# Fitting a minibinder to a CopZ zinc binding domain

How does a small helical protein grip a surface where acidic and basic side chains sit among polar groups, exposed loop backbone and a few hydrophobic spots? That is the problem posed by this site on a CopZ zinc binding domain-containing protein from Gammaproteobacteria. All structures and binding outcomes here are computed, and no experiment supports them.

Target sequence: MSNCCGGSKKIDKKAMCPECQGEYKLVLLDTLLHQLASPHNQSIKEQSFYFCSSPECNIVYFGSAGDCYNVEQVRSPVGQKQTVASRLICYCFDISVQAASDDLNKNGASEIKEFVKAQTQAKRCACEIRNPSGKCCLVDFPN

Starting binder, 79 residues: SELMDYFLEILKELGIKPTEEEIKKYIEDGNEFVNIAKYFINKSRKEQIKRFRKFFKYPLGENVSEEDLSKFVDIAFKQ

Folding the sequences together gives this model.
């Protein structure tokens, strides 16, 4: 079996965005596959990819081999690139920052956040393909 | 699409009752997934099933049978 190469052992967990120079975390290929708009999802080259969460930067995904994808190439509205209250923080249930904030302020604790937590524990949430960051959305909820 | 019709049948069999807005979102997401699925046609069946499992995990969960996933793959590639 010839699939073992030393190069694959050097997958950095973080990398610097070539545009904004911020350091960002690894994101799964499955995330890119489901987030990139056609036809950009048809030519994704094998490499390590990272998610730039800076609202001041147009790059959403960048790769270890130099490929980059910007907000216009991603089919989801990338809430991490936005500053408006209507931006999404939970993509499985279409929850905005505004909705989560209103819920928290009304009740002193977020019933929406607890609902999302329960769905995640029941393995019914697919943040790895539905959130542009590929990460669980619970960390983005207001406190 | 035929893929989304089969998906909706499985939801009914599982007793999952989505709202009309949820159904609309499932259909919209499924239409884009059909567009990207055709680029997996030359991948191994094992790889095809793995990718379909991730897509249908919401709302079906981790327990979607490999038999159902294989049928999803067959339906998707008939076109």
């Amino acid at each position: 079996m010839s699939n073992c190469c030393g190069g694959s052992k050097k997958i950095d967990k973080k990398a610097m965005c070539p545009e904004c120079q911020g350091e960002y975390k690894l994101v799964l290929l499955d995330t890119l596959l489901h987030q990139l708009a056609s036809p950009h999802n048809q030519s994704i080259k094998e490499q390590s990819f990272y998610f730039c969460s800076s609202p001041e930067c147009n790059i959403v995904y960048f790769g270890s081999a130099g490929d980059c994808y910007n907000v216009e190439q991603v089919r989801s509205p990338v809430g991490q690139k936005q500053t408006v209250a209507s931006r999404l923080i939970c993509y499985c249930f279409d929850i905005s920052v505004q909705a989560a904030s209103d819920d928290l302020n009304k009740n002193g604790a977020s019933e929406i956040k607890e609902f999302v937590k329960a769905q995640t524990q029941a393995k019914r949430c697919a943040c790895e393909i539905r959130n542009p960051s590929g990460k669980c959305c619970l960390v983005d909820f207001p406190n | 699409s035929e893929l989304m019709d089969y998906f909706l049948e499985i939801l009914k069999e599982l007793g999952i009752k989505p709202t009309e807005e949820e159904i609309k979102k499932y259909i919209e997401d499924g239409n884009e997934f059909v567009n990207i699925a055709k680029y997996f046609i030359n991948k191994s069946r094992k790889e095809q099933i793995k990718r379909f499992r991730k897509f249908f995990k919401y709302p079906l969960g981790e327990n979607v049978s490999e038999e159902d996933l294989s049928k999803f793959v067959d339906i998707a590639f008939k076109q």

Each round edits the current lead, which is initially the starting binder.

## Round 1: F55I and Y58H

Binder F55, in helix 3, rests on target H34, and loop residue Y58 lies against target F93 and R130. Is F55I with Y58H an upgrade over the current lead for binding?

Result: No, it's predicted to be a sideways move, and neither edit is kept. I55 grazes target I129, while H58 meets target A126 and hydrogen-bonds to the R124 backbone. Binder F40 leaves target L33. The new contacts may simply offset the lost packing.

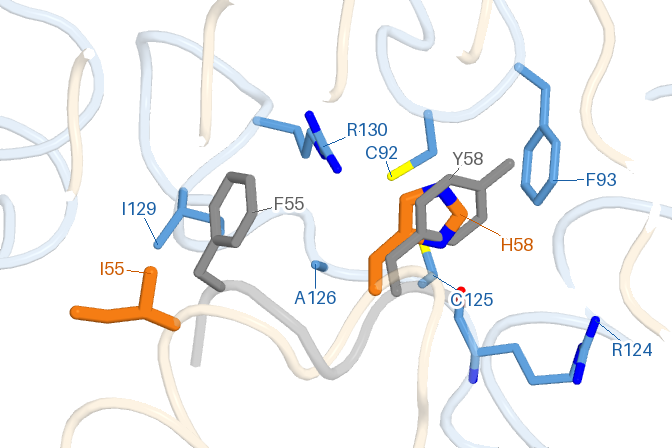
Y58H and F55I near target F93, R124, A126 and I129, with old side chains gray, new ones orange and target residues blue. Throughout, dashed lines are the polar contacts of just the one model drawn; the text follows the consensus of the predictions, so the two can differ.

## Round 2: K25H

Binder K25, in helix 2, forms a salt bridge with target D94. Does K25H give better affinity than the current lead has?

Result: No, predicted affinity is about equal, so K25 stays. H25 finds no lasting partner, and binder Y39 slips off target Q42. The salt bridge appears to contribute little here.

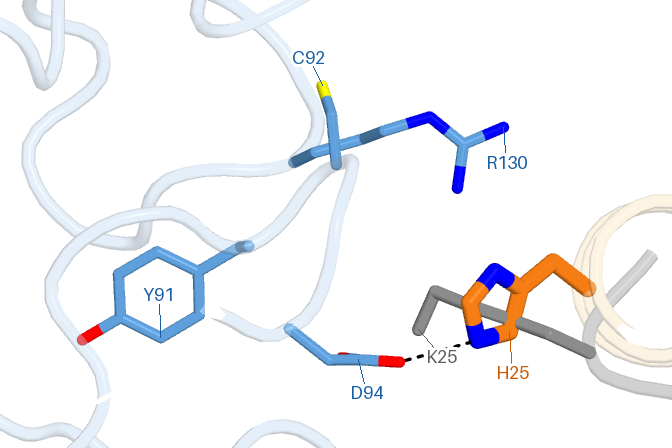
K25H beside target D94 and R130.

## Round 3: F33H

Binder F33, in helix 2, leans on target H34. How would F33H change the interaction with the target?

Result: It likely wouldn't change it, according to the prediction, and the current lead stands. H33 only brushes target H34, suggesting that close packing from this position is dispensable.

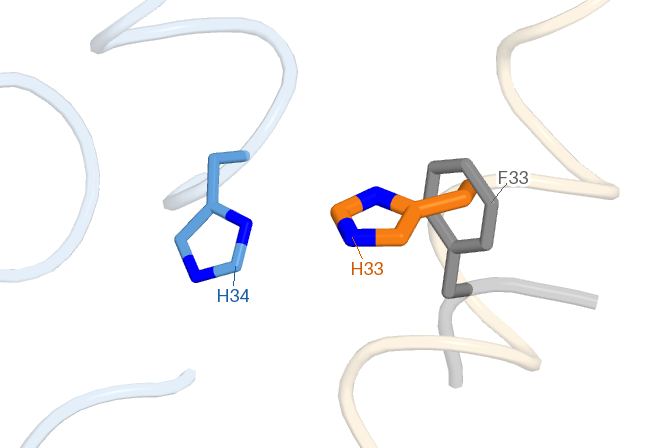
F33H beside target H34.

## Round 4: F33N and Y39L

In binder helix 2, F33 touches target H34 and Y39 touches target Q42. Is F33N with Y39L an upgrade for binding?

Result: No, it's a sideways move in the model, and the pair is dropped. N33 hardly reaches target H34, while L39 still meets Q42. Binder Y58 gains target C92, and binder I36 loses target N41. Leucine seems able to supply the simple packing that tyrosine provides in this design.

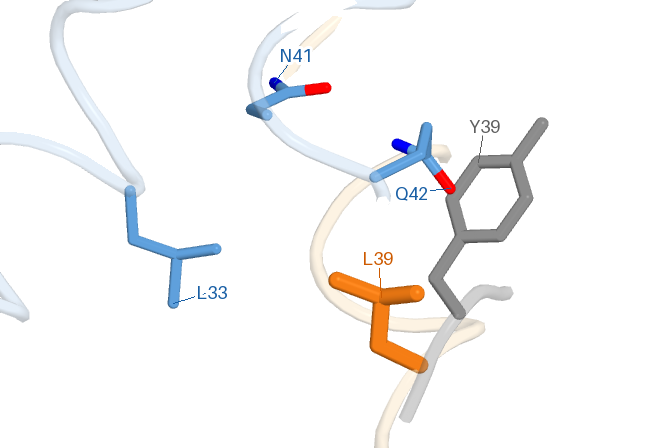
Y39L near target L33, N41 and Q42.

## Round 5: E32P

Binder E32, in helix 2, lies against target R75. Does E32P give this binder better affinity?

Result: No, poorer affinity is predicted, so E32 stays. No reliable bound arrangement emerges. Proline lacks the backbone hydrogen that helical bonding needs, so it may distort this contact helix.

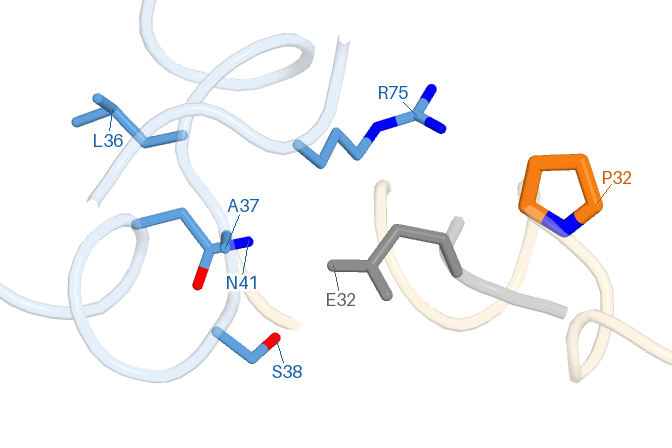
E32P laid onto the earlier design's pose, near target S38, N41 and R75.

## Round 6: K25R

Binder K25 pairs with target D94 from helix 2. How would K25R change the interaction?

Result: Predicted binding is about the same, and the edit is set aside. R25 makes the same salt bridge, so one positive side chain apparently serves as well as the other.

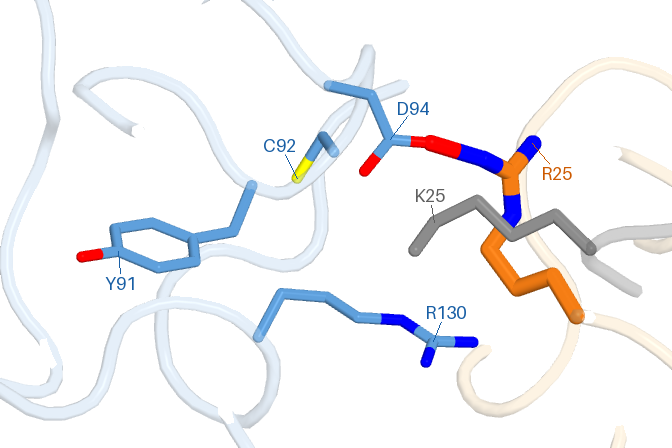
K25R beside target D94 and R130.

## Round 7: K54L and Y58R

Binder K54, in helix 3, packs against target D30 and pairs with its charge. Loop residue Y58 rests on target F93 and R130. Is K54L with Y58R an upgrade over the current lead?

Result: Yes, it's a predicted upgrade, and both edits carry forward. L54 skims target A126, E128 and I129. R58 meets target C92 and hydrogen-bonds to the Y91 and C92 backbone, despite the nearby positive charge of target R130.

Elsewhere, hydrogen bonds appear from binder K38 to target Q42, from the binder's F55 backbone to target R130, and from binder Y39 to the target's N41 backbone, as Y39 stops packing against Q42. This wider polar network may explain the gain, but neither edit can be credited alone.

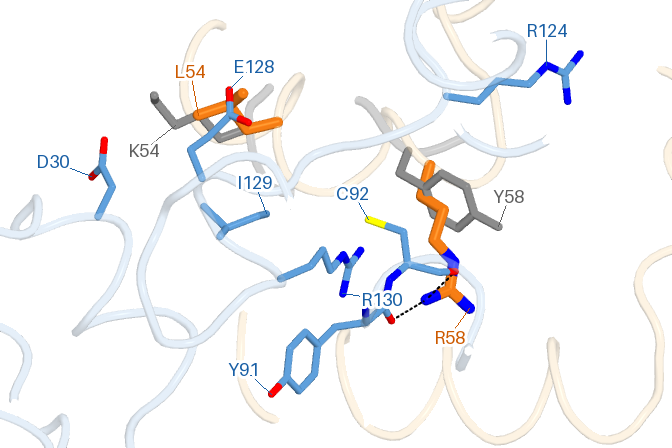
Y58R and K54L among target D30, Y91, C92, I129 and R130.

## Round 8: N35R

Binder N35, in helix 2, hydrogen-bonds through its backbone to target Q42. Does N35R give better affinity than the current lead has?

Result: Yes, better affinity is predicted, and R35 is kept. The backbone bond survives, and the longer side chain now lies against target S38. That added reach probably accounts for the gain.

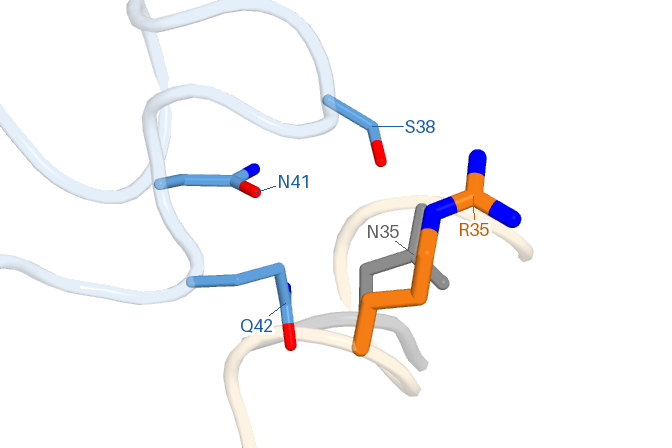
N35R near target S38, N41 and Q42.

## Round 9: E32H and F52A

Binder E32 now touches target R75 and hydrogen-bonds to target N41 and the S38 backbone. Binder F52, in helix 3, has no stable target contact. How would E32H with F52A change the interaction?

Result: It would strengthen it, by prediction, and both edits join the current lead. H32 nestles against target H34 and R75, hydrogen-bonding to N41, R75 and the backbone of L33 and H34. A52 has no stable partner either. Binder F55 loses its bond to target R130, and binder K57 leaves target R124. Histidine's mix of ring packing and hydrogen bonding is a plausible cause, although F52A may contribute.

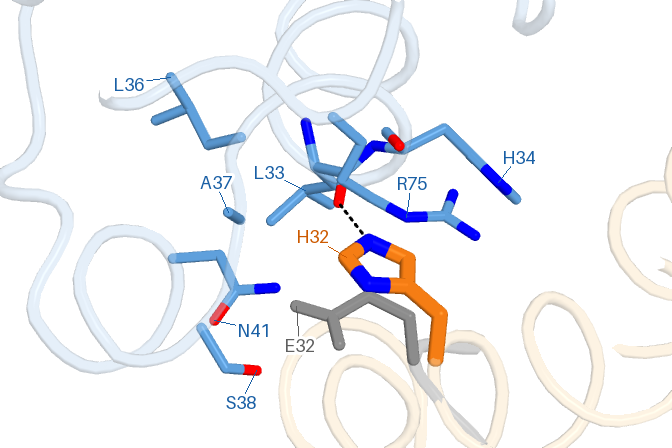
E32H among target L33, H34, N41 and R75.

## Round 10: Y39V and F55A

Binder Y39 now sits against target L33, N41 and I44 and hydrogen-bonds to the target backbone from N41 through I44. Binder F55 grazes target I129 and R130. Is Y39V with F55A an upgrade for binding?

Result: No, it's a predicted downgrade, and neither edit is kept. V39 retains only target L33, and A55 brushes target H34 and I129. Binder L54 gains target D30, but binder K38 loses its hydrogen bonds to target Q42. Valine's short reach and lack of a hydroxyl may be responsible, though the edits are not separated.

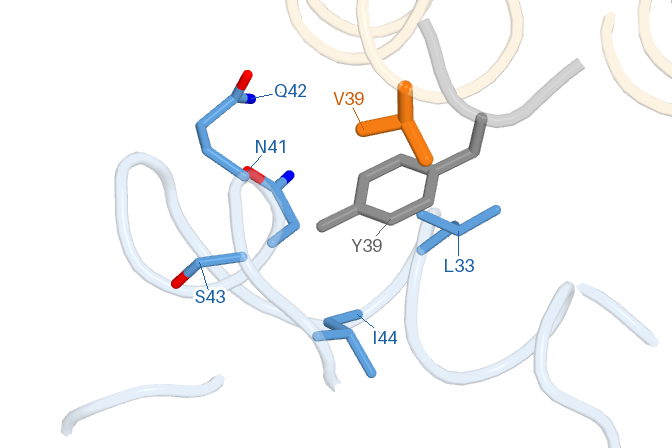
Y39V beside target L33 and N41 through I44.

## Round 11: K25Y

In the current lead, binder K25 sits near target R130, another positive charge. Does K25Y give better affinity?

Result: No, computed affinity is poorer, so K25 remains. Y25 holds no steady contact with the target. The contacts don't explain the loss, especially since histidine was tolerated here earlier.

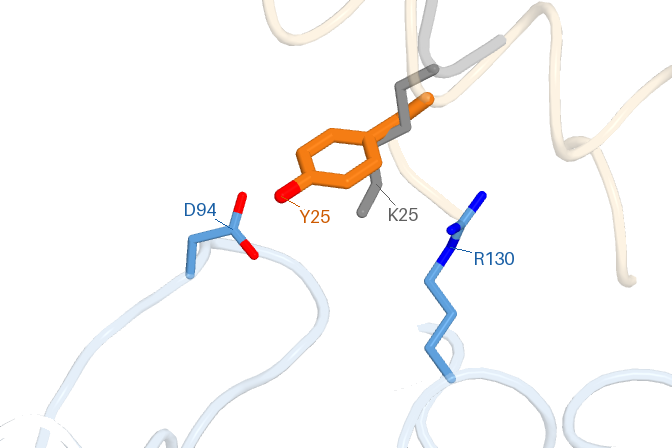
K25Y near target D94 and R130.

## Round 12: K38V and L54M

Binder K38, in helix 2, packs against target Q42 and hydrogen-bonds to its side chain and backbone. Binder L54 rests on target I129. How would K38V with L54M change the interaction?

Result: It's expected to weaken it, and the current lead stands. V38 scarcely reaches target Q42, although binder Y39 now touches that residue. M54 contacts target D30 and I129. The lost lysine hydrogen bonds may outweigh the extra packing, but methionine could share the blame.

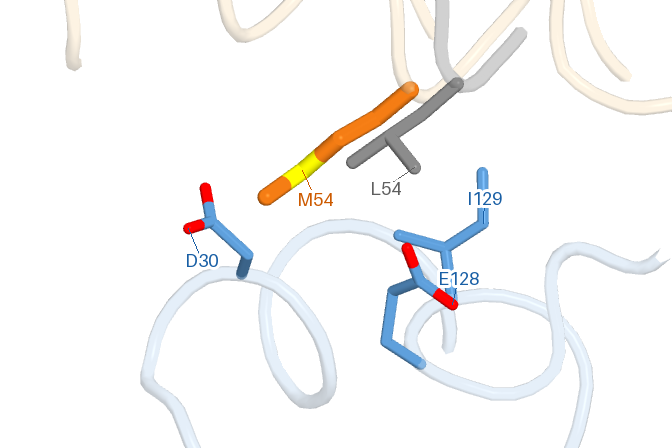
L54M among target D30, E128 and I129.

## Round 13: Y39H and K57D

Binder Y39 engages target L33 and the N41 to I44 stretch. Binder K57, in helix 3, touches target K123 and A126 and forms a salt bridge with E128. Is Y39H with K57D an upgrade?

Result: No, it's a large predicted downgrade, and both edits are discarded. The binder cannot be placed with confidence. Aspartate may repel target E128, while histidine may fall short of tyrosine's backbone partners.

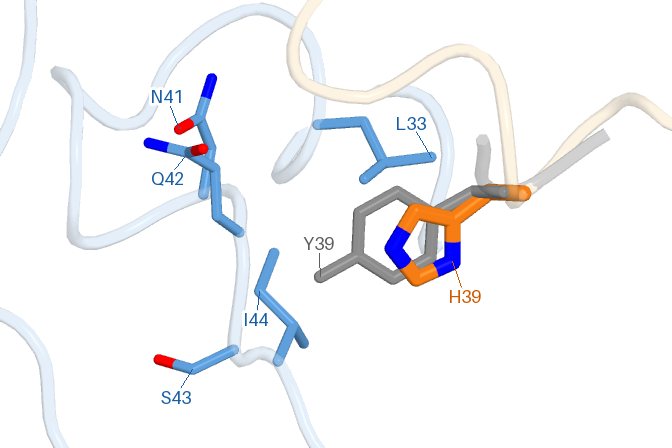
Y39H near target L33 and N41 through I44.

## Round 14: Y39K and G61V

Binder Y39 holds that same target stretch, while G61, in a binder loop, grazes target K123 and R124. Does Y39K with G61V give better affinity?

Result: No, predicted affinity is far poorer, and the pair is dropped. K39 touches target L33 and Q42 but hydrogen-bonds only to the Q42 backbone. V61 has no lasting contact, and binder K38 loses its hold on target Q42. The polar network thins, and replacing flexible glycine may also strain the loop.

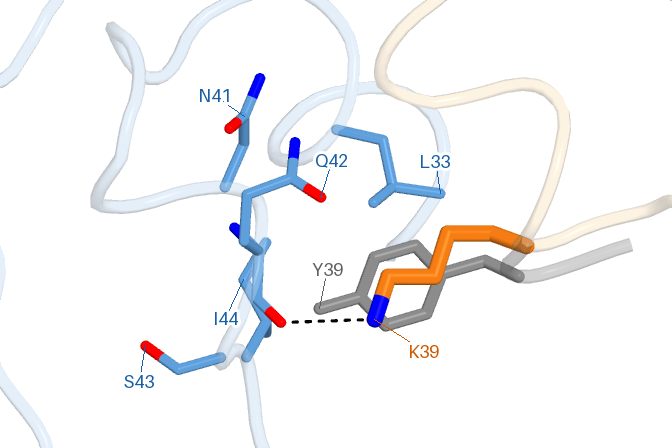
Y39K beside target L33 and N41 through I44.

## Round 15: Y39V and R58Y

Binder Y39 bonds to the target backbone around Q42. Binder R58 lies against target C92 and F93 and hydrogen-bonds to the C92 backbone. How would Y39V with R58Y change the interaction?

Result: It would greatly weaken it in the model, so neither edit is kept. No dependable pose is found. Y39V fared less badly alongside F55A, which suggests that removing backbone hydrogen bonds from both patches compounds the damage.

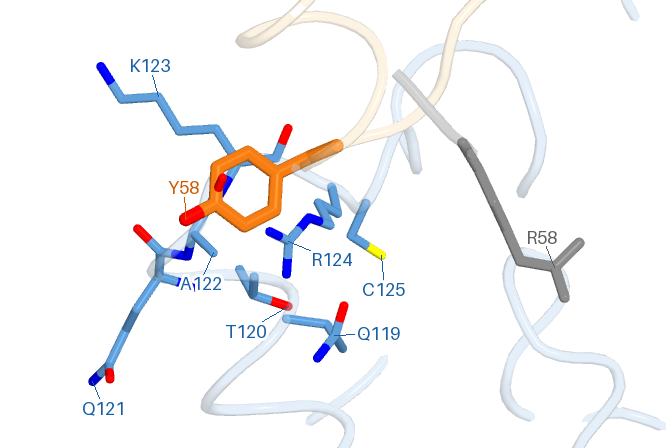
R58Y laid onto the earlier design's pose, with target Q119 through C125.

## Round 16: R51E

Binder R51, in helix 3, forms a salt bridge with target D30. Is R51E an upgrade over the current lead?

Result: No, it's a computed downgrade and is not adopted. The binder takes a different pose, with E51 hydrogen-bonding to target H34 and pairing with target R75. Repulsion from target D30 may drive the shift.

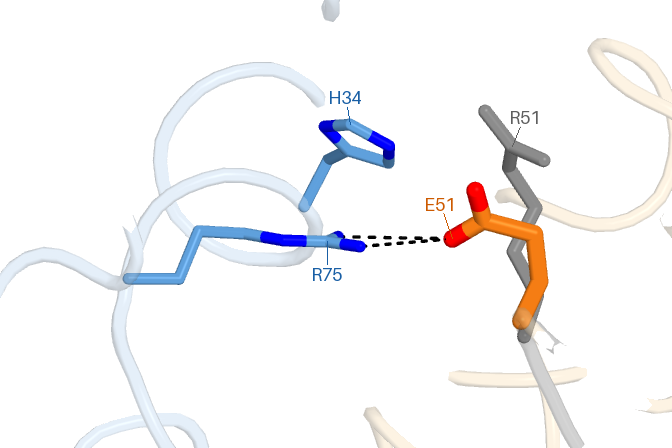
R51E near target H34 and R75, with the old binder laid onto the new pose.

## Round 17: K57Q

Binder K57 lies along target K123 and A126 and pairs with target E128. Does K57Q give better affinity?

Result: No, poorer affinity is expected, so K57 stays. Q57 touches target C125 and A126 and hydrogen-bonds to the K123 and C125 backbone. These neutral contacts apparently cannot replace the salt bridge.

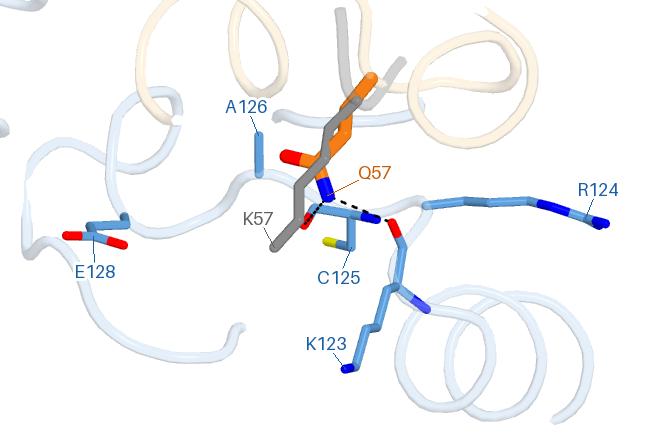
K57Q among target K123, C125, A126 and E128.

## Round 18: R51Q

Binder R51 still pairs with target D30 from helix 3. How would R51Q change the interaction?

Result: It's predicted to strengthen it, and Q51 is kept. Glutamine hydrogen-bonds to target D30 and H34, binder K50 takes over the D30 salt bridge, and binder L54 gains target E128. A neutral amide seems to add bonding without the repulsion that glutamate would bring, while its neighbor supplies the charge.

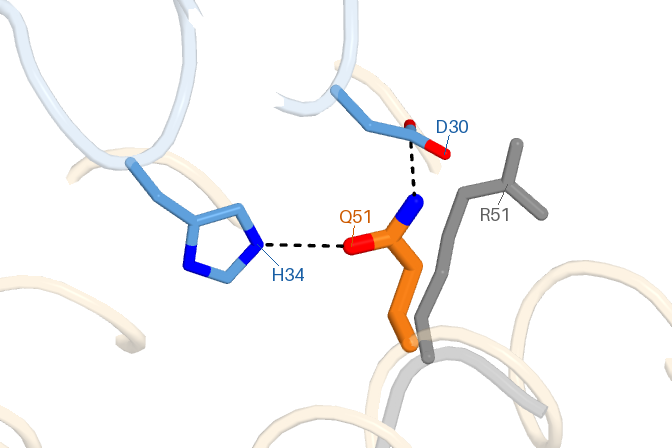
R51Q beside target D30 and H34.

## What does this target want from a binder?

The best design comes from round 18 and carries E32H, N35R, R51Q, F52A, K54L and Y58R. Its interface is confidently modelled, and it is predicted to bind far better than the start.

Final sequence: SELMDYFLEILKELGIKPTEEEIKKYIEDGNHFVRIAKYFINKSRKEQIKQARLFFKRPLGENVSEEDLSKFVDIAFKQ

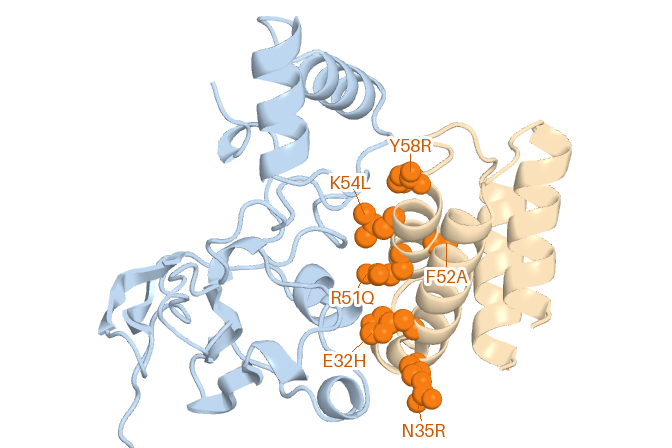
The final complex, with the target pale blue, the binder pale orange and side chains that differ from the start as orange spheres.

Along binder helix 2, the predictions favor side chains that both pack and hydrogen-bond: histidine at 32 by target H34 and R75, lysine at 38 on target Q42, and tyrosine at 39 along the target's N41 to I44 backbone. Support for each comes from paired edits. A long arginine at 35 adds contact with target S38, while binder I36 covers target L33 and H34, and binder D29 pairs with target R75 and R130.

In helix 3 and the following loop, they favor a neutral amide at 51, with positive charges at 50 and 57 facing target D30 and E128, respectively. Leucine at 54, against target I129, and arginine at 58, reaching the target's C92 backbone, are favored as a pair.

The predictions argue against proline at 32, tyrosine at 25, glutamate at 51 and losing the positive charge at 57. Once the polar network has formed, every variant that replaces binder K38, Y39 or R58 also fares worse. By contrast, binder position 33 tolerates smaller polar residues, at least in the starting design.